Side-chain changes in a nanobody against the replication protein A 14 kDa subunit

The starting design was a 121-residue nanobody (VHH), modelled with its three CDRs and part of its framework against the replication protein A 14 kDa subunit from Chlamydomonadales. All structures and effects on binding were computed estimates, and none was tested experimentally.

Target sequence: MEDPIPRVNFETMQRYHGKKVTLCCQISQIENGQVRVMTADKGEVTVVGGATPYEGRFVEVLGTVANPNTIQEIEHTNLSDNFSLDMYNELVKLSHKDAYMGMFST

Starting nanobody: QVQLVESGGGLVQAGGSLRLSCAASGFTFSIYSMHWYRQAPGKEREWVAAIYTSDGFTHYADSVKGRFTISRDNAKNTVYLQMNSLKPEDTAVYYCNVRAKVEEDGYPQYWGQGTQVTVSS

The two are predicted to dock like this:
């Protein structure tokens, strides 16, 4: 198994500069080539480099943390309107409680 | 009124060192993190380093790792960037950036006006 890709929110993604992460978030604004999203902990992040349209309210983004405010997209998946950011955020918190485990996401 | 004032920029020869300072004042809420960015002429602004107030965690862009050190004086709300082994490619305007943590607004950003660093061969 290769390195697991962590699921993050705004605060936890700050620990993964230059690394791949998965972020579930709410779409705030879409402008030519850039998508602004709101994380479960209310951080605003810009997703850049996406090739396919974002649709609906919620999206799962796989990407690289380019800087504290920006994810360079590798791919995304549109999520159901029934997606719960609050439950996602609890998962993120649990998966980051024990730094020694080193494995989370999925 | 929030103010960020950078200082410590200047002209230095390659291989030399500079220390930048950024004094933050006028904050009525918690500071979440403090950062340095830089922008060379004709290029996009790039992130350089971060320090997080809760645990002092630091993080660096690959291009400066091992040469630059970000640090903070909690008593003064001042962030520093110690820049060693400077290269001509480090020439840029360096900007201080602060992220607050505001329950209703998330993590708003505040920017300084920048300080010029010029590294000559």
């Amino acid at each position: 198994m290769e390195d697991p890709i962590p699921r993050v929110n705004f605060e936890t993604m700050q620990r993964y500069h230059g690394k791949k992460v998965t972020l579930c978030c709410q779409i705030s604004q879409i402008e030519n080539g850039q998508v602004r999203v709101m994380t479960a902990d209310k951080g605003e992040v810009t997703v850049v480099g996406g090739a396919t349209p974002y649709e609906g309210r919620f999206v799962e983004v796989l990407g690289t943390v380019a800087n504290p405010n920006t994810i360079q997209e590798i791919e995304h998946t549109n999520l159901s309107d029934n997606f719960s950011l609050d439950m996602y955020n609890e998962l993120v918190k649990l998966s980051h409680k024990d730094a020694y485990m080193g494995m989370f996401s999925t | 009124q929030v103010q960020l004032v950078e200082s410590g920029g200047g002209l230095v020869q390659a291989g030399g060192s500079l220390r930048l300072s950024c004094a933050a004042s006028g904050f009525t809420f918690s500071i979440y993190s403090m950062h340095w960015y830089r922008q060379a002429p004709g290029k996009e602004r790039e992130w350089v380093a971060a320090i997080y107030t809760s645990d002092g965690f630091t993080h660096y862009a690959d291009s400066v790792k091992g040469r630059f050190t970000i640090s903070r004086d909690n008593a003064k709300n001042t962030v520093y960037l110690q820049m060693n082994s400077l290269k001509p490619e480090d020439t840029a305007v360096y900007y201080c950036n602060v992220r607050a943590k505001v329950e209703e607004d998330g993590y708003p950003q505040y920017w300084g006006q920048g300080t010029q660093v010029t590294v000559s061969s």

Residues were numbered sequentially along each chain, not by an antibody scheme. The CDRs lay along a target helix bearing F10, E11, Q14 and R15, with CDR3 also reaching target K42 and G43. Nearby, binder H35 packed on target P68, framework W47 covered target H17, N67 and P68, and framework Y37 hydrogen-bonded to target N69. Each round changed binder residues in the reference, meaning the best design so far.

Round 1. In the starting design, CDR2 residue S54 grazed target R15. In CDR3, R99 packed on target F10 and hydrogen-bonded to N69, while K101 formed a salt bridge with target E11. Following S54W/R99N/K101R, the target was predicted to be bound far worse than by the reference. No reliable pose emerged. Asparagine may have been too short to replace R99, though the other changes could also have contributed.

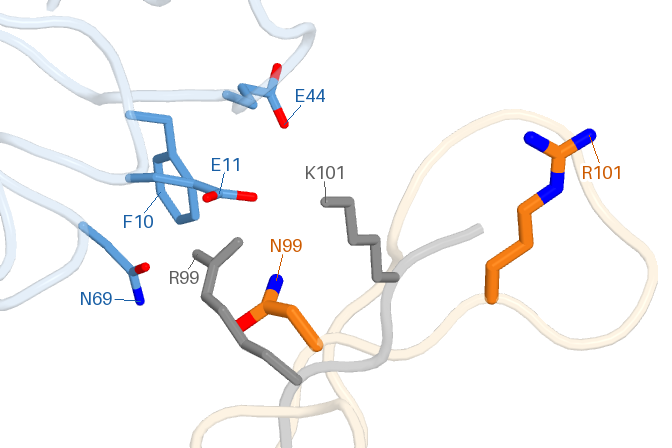
R99N and K101R superposed on the reference pose near target F10, E11 and N69, with old side chains gray, new ones orange and target residues blue. The close-ups each come from a single predicted structure, whose polar contacts are dashed; only those that persist from model to model count as bonds in the text.

Round 2. M34L/F57S/G106Y altered one residue per CDR. M34 had no stable target contact, F57 packed on target R15, and G106 brushed target K42. What the changes produced was much weaker predicted binding, without a dependable pose. Serine offers little surface to an arginine, and a tyrosine replacing glycine may have crowded CDR3.

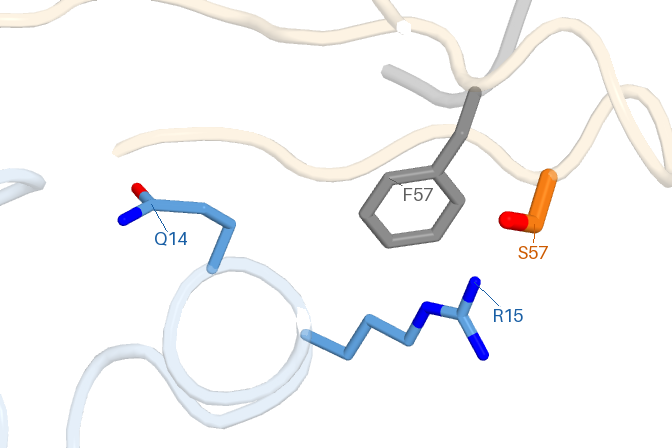
F57S beside target Q14 and R15.

Round 3. Y32S/Y52D replaced two tyrosines facing the helix: Y32 in CDR1 rested on target E11, and Y52 in CDR2 packed on and hydrogen-bonded to target Q14. The modelled verdict was a probable large impairment. The nanobody could not be placed with confidence, perhaps because small polar side chains left the helix poorly covered.

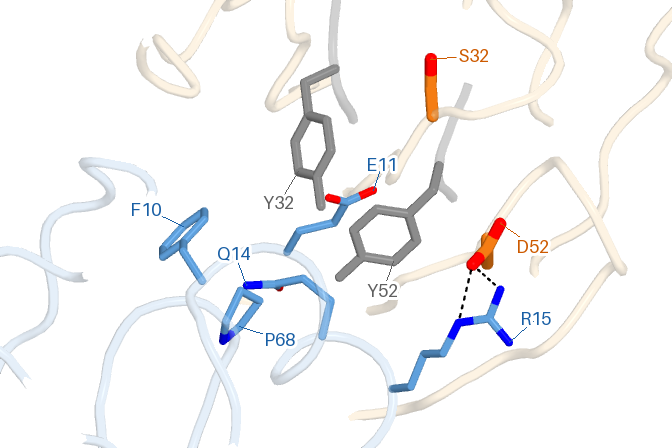
Y52D and Y32S with target F10, E11, Q14 and R15.

Round 4. Y32F/Y52S/K101H changed both residues that met target E11, Y32 and K101, along with Y52 on target Q14. Following these changes, predicted binding fell far below that of the reference, and the pose was uncertain. Histidine, shorter than lysine and mostly neutral, would be a poor salt-bridge partner, and serine removed bulk at Q14. Either could have mattered.

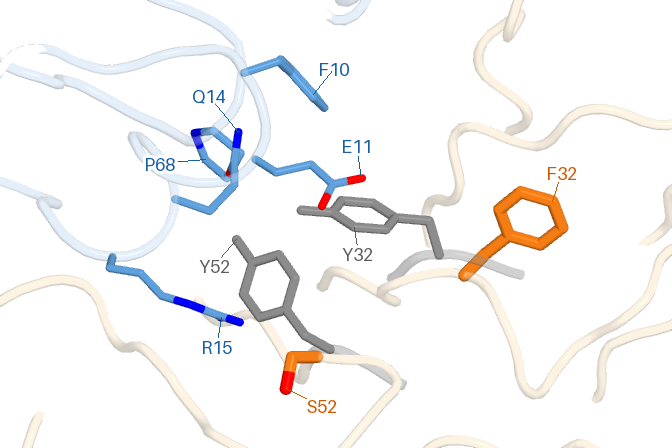
Y52S and Y32F superposed on the reference pose near target F10, E11 and Q14.

Round 5. S54E/H59S/Y107N involved S54 at the edge of target R15, CDR2 residue H59 on target H17, and CDR3 residue Y107, which packed on target F10, E11, K42 and G43 and hydrogen-bonded to E11. The result was much weaker computed binding. No convincing complex formed, plausibly because asparagine could not span the helix and strand as the tyrosine had.

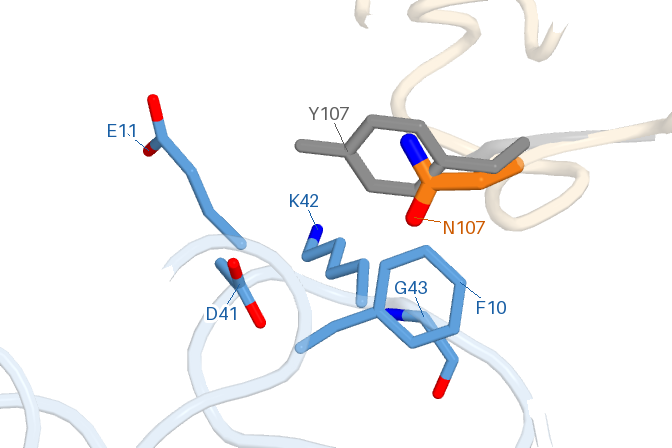
Y107N among target F10, E11, K42 and G43.

Round 6. Y32F/Y52P/Y107R exchanged the tyrosines on target E11, on Q14 and between F10 and G43, respectively. The predicted effect was a severe impairment, with no trustworthy pose. Proline may have distorted CDR2, and arginine would have brought a positive charge near target K42.

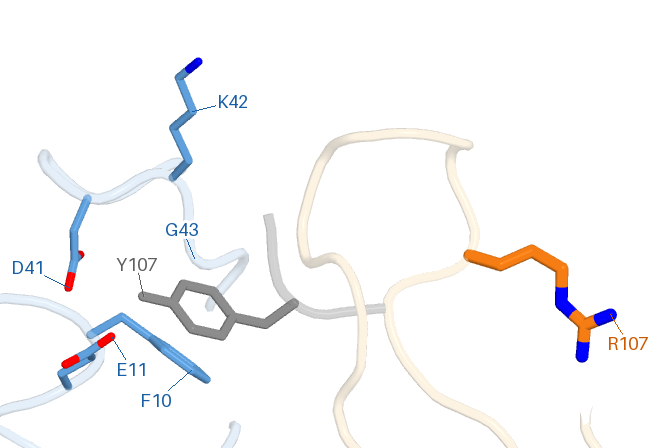
Y107R superposed on the reference pose near target F10, E11, D41 and K42.

Round 7. Y32S/S54Y removed the ring lying on target E11 and added one where serine had skimmed target R15. Following this pair, the target was expected to be bound far worse, and the placement was unresolved. Lost packing at 32 or excess bulk at 54 could have been responsible.

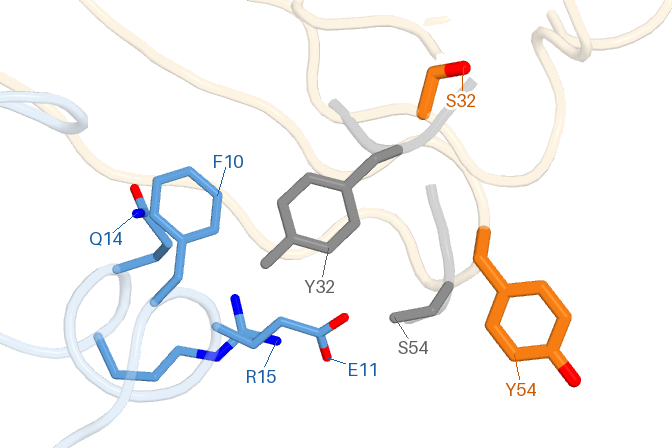
Y32S and S54Y superposed on the reference pose near target E11, Q14 and R15.

Round 8. F57Y/Y107H added a hydroxyl to the ring on target R15 and put a smaller ring in place of the tyrosine contacting target F10, E11, K42 and G43. These changes yielded much weaker predicted binding and no settled pose. Histidine was the likelier cause, since it lacks tyrosine's reach, whereas F57Y preserved its ring.

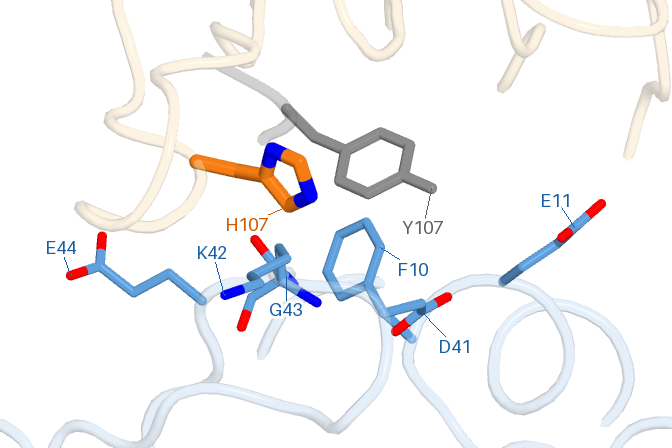
Y107H among target F10, E11, D41, K42 and G43.

Round 9. Y32K/K101R placed basic side chains at the positions that had packed on and formed a salt bridge with target E11. The computed outcome was a probable major impairment, and the model gave no firm pose. Charge complementarity was apparently not enough; the ring at 32 or the geometry of lysine at 101 may have counted for more.

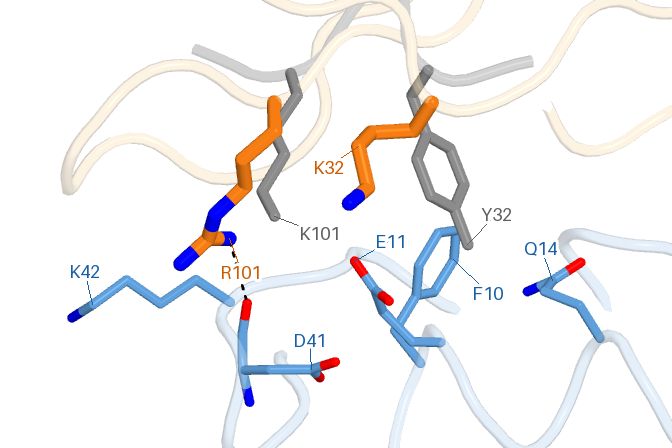
Y32K and K101R with target F10, E11 and Q14.

Round 10. Y32F/F57Y removed a hydroxyl from the ring on target E11 and added one to the ring on target R15. Following this exchange, the target was predicted to be bound better, and the variant became the reference. F32 packed on target F10 and Q14 as well as E11, Y57 stayed on R15, and binder Y107 gained a hydrogen bond to target D41. Without its hydroxyl, ring 32 may have settled more fully against the helix, although neither change was isolated. The losses in rounds 4, 6 and 8 thus probably arose from the accompanying changes.

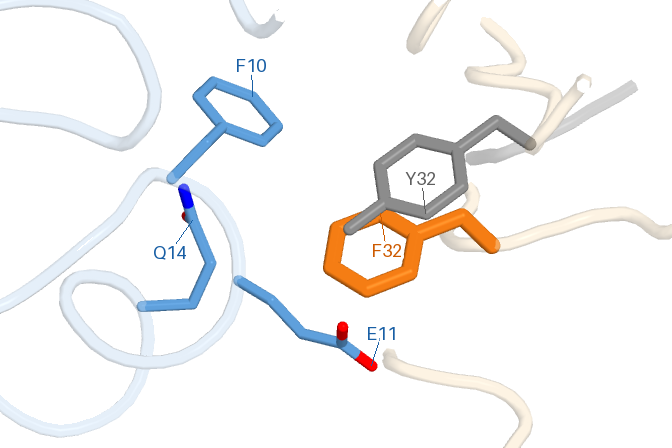
F32 from the Y32F change, with target F10, E11 and Q14.

Round 11. In the new reference, Y57 packed on target R15, and E103 in CDR3 only just reached target K42. What Y57D/E103N produced was weaker predicted binding. D57 made only marginal contact with R15, and N103 had no persistent contact. An opposite charge seemingly did not make up for the ring's broad surface, though losing the acid near K42 may also have contributed.

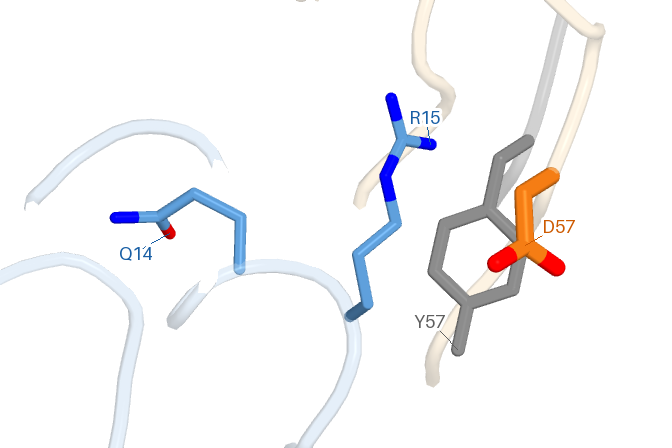
Y57D beside target Q14 and R15.

Round 12. Y57R/R99Y replaced the ring on target R15 and the arginine linking target F10 and N69. The modelled effect was a large impairment, leaving no credible pose. R57 would have faced a like charge, and a rigid tyrosine may have been unable to follow the path of R99.

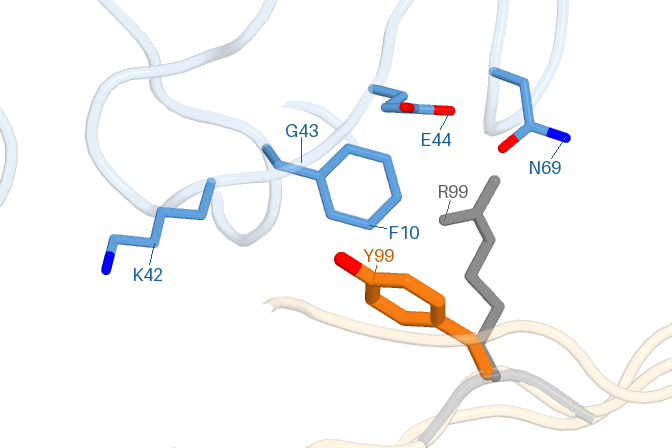
R99Y superposed on the reference pose near target F10, G43 and N69.

Round 13. Y52F/Y107I changed Y52, hydrogen-bonded to target Q14, and Y107, which now packed on target F10, D41 and G43 and hydrogen-bonded to E11 and D41. Following these changes, predicted binding was far worse than for the reference, and no pose was well supported. Isoleucine, offering neither ring nor hydroxyl, was the more drastic change and the likelier explanation.

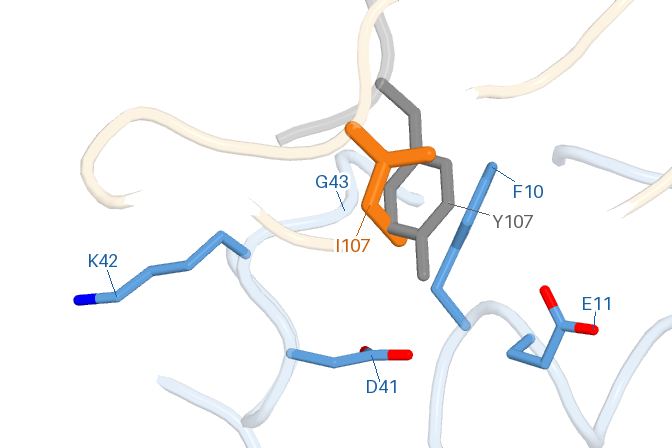
Y107I among target F10, E11, D41 and G43.

Round 14. Y57S/E103G/G106E altered Y57 on target R15, E103 at the fringe of target K42, and G106, which lightly touched target D41 and K42. The changes gave much weaker computed binding, with the placement in doubt. Besides the lost packing on R15, moving the glycine may have reshaped CDR3, and E106 would have lain near acidic D41.

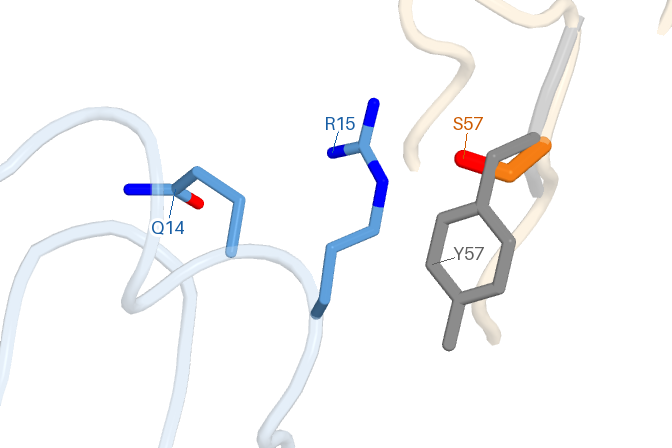
Y57S superposed on the reference pose near target Q14 and R15.

Round 15. F32A/E103D/Y107N shortened F32 on target F10, E11 and Q14, E103 near target K42, and Y107 between the helix and target D41. The prediction was a probable severe impairment. No reliable complex was obtained, presumably because both rings around F10 and E11 had gone.

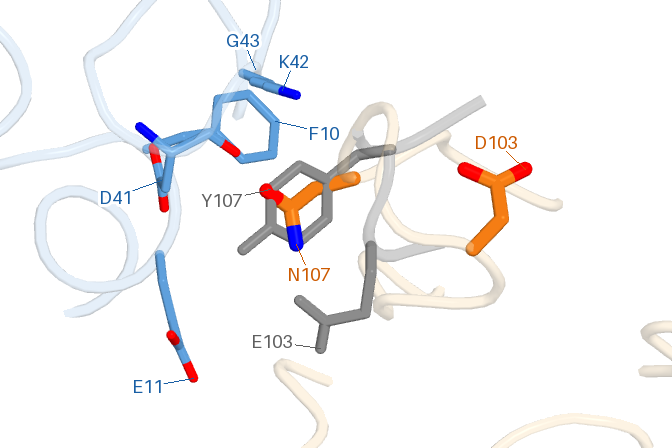
Y107N and E103D with target F10, E11, D41 and K42.

Round 16. Y52L/Y57F/H59N lay within CDR2, where Y52 packed on and hydrogen-bonded to target Q14, Y57 rested on target R15, and H59 on target H17. Following these changes, the target was predicted to be bound better, and this variant became the reference. L52 packed on both Q14 and R15, and the restored F57 remained on R15. N59 kept the H17 contact and hydrogen-bonded to the backbone of Q14, while binder S54 gained a hydrogen bond to R15. The tyrosine's hydrogen bond was therefore dispensable in this setting. A compact leucine and a well-placed amide may have fitted the helix more closely, but the credit could not be divided.

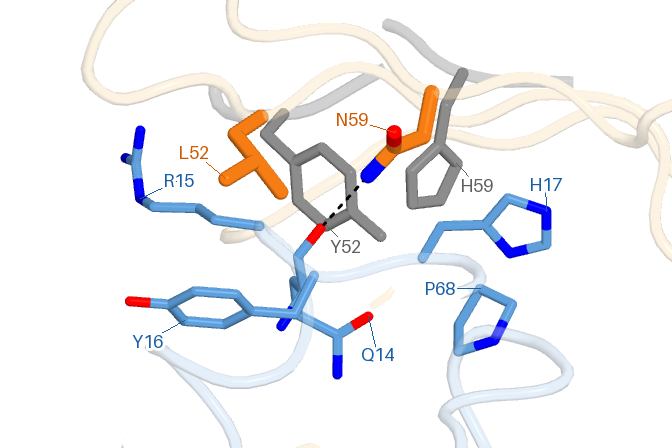
H59N and Y52L with target Q14, R15 and H17.

Round 17. F32Y/S54R returned a hydroxyl to the ring on target F10, E11 and Q14 and replaced the serine hydrogen-bonded to target R15. What this pair produced was weaker predicted binding. Y32 packed on E11 and Q14 but no longer on F10, and R54 put a positive charge close to R15. Both lost packing and repulsion probably played a part.

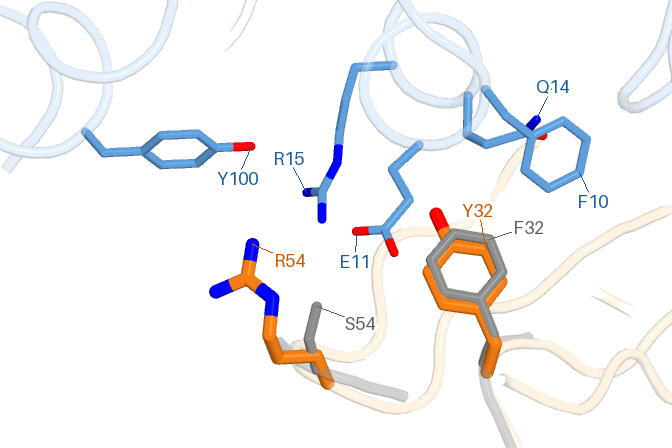
F32Y and S54R with target F10, E11, Q14 and R15.

The best design overall came from round 16 and differed from the start by Y32F/Y52L/H59N. It was predicted to bind far better than the starting design, with a confidently modelled interface that also included a hydrogen bond from the backbone of binder Y60 to target H17.

Final nanobody: QVQLVESGGGLVQAGGSLRLSCAASGFTFSIFSMHWYRQAPGKEREWVAAILTSDGFTNYADSVKGRFTISRDNAKNTVYLQMNSLKPEDTAVYYCNVRAKVEEDGYPQYWGQGTQVTVSS

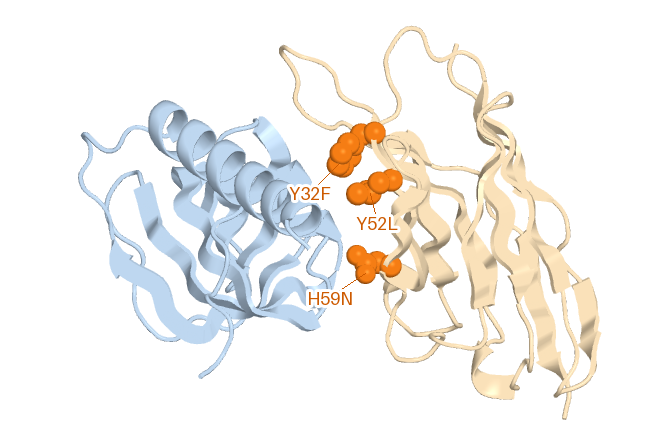
The final complex, with the target pale blue, the binder pale orange and side chains that differ from the start as orange spheres.

Because every round combined changes, the preferences at individual positions remained inferences. Around target F10 and E11, the predictions favored phenylalanine at binder position 32, a long basic arginine at 99 reaching N69, lysine at 101 pairing with E11, and tyrosine at 107, whose ring and hydroxyl linked the helix to D41. Every variant that replaced R99, K101 or Y107 fared far worse.

Around target Q14, R15 and H17, they favored hydrophobic leucine at 52, a small hydrogen-bonding serine at 54, an aromatic ring at 57 and an asparagine amide at 59. Binder D55, in a salt bridge with R15, was retained but never varied, as were H35, Y37 and W47 against target N67 to N69. The predictions argued against small or charged replacements for the rings at 32, 57 and 107, small polar residues or proline at 52, bulk at 54, and positive charge beside target R15.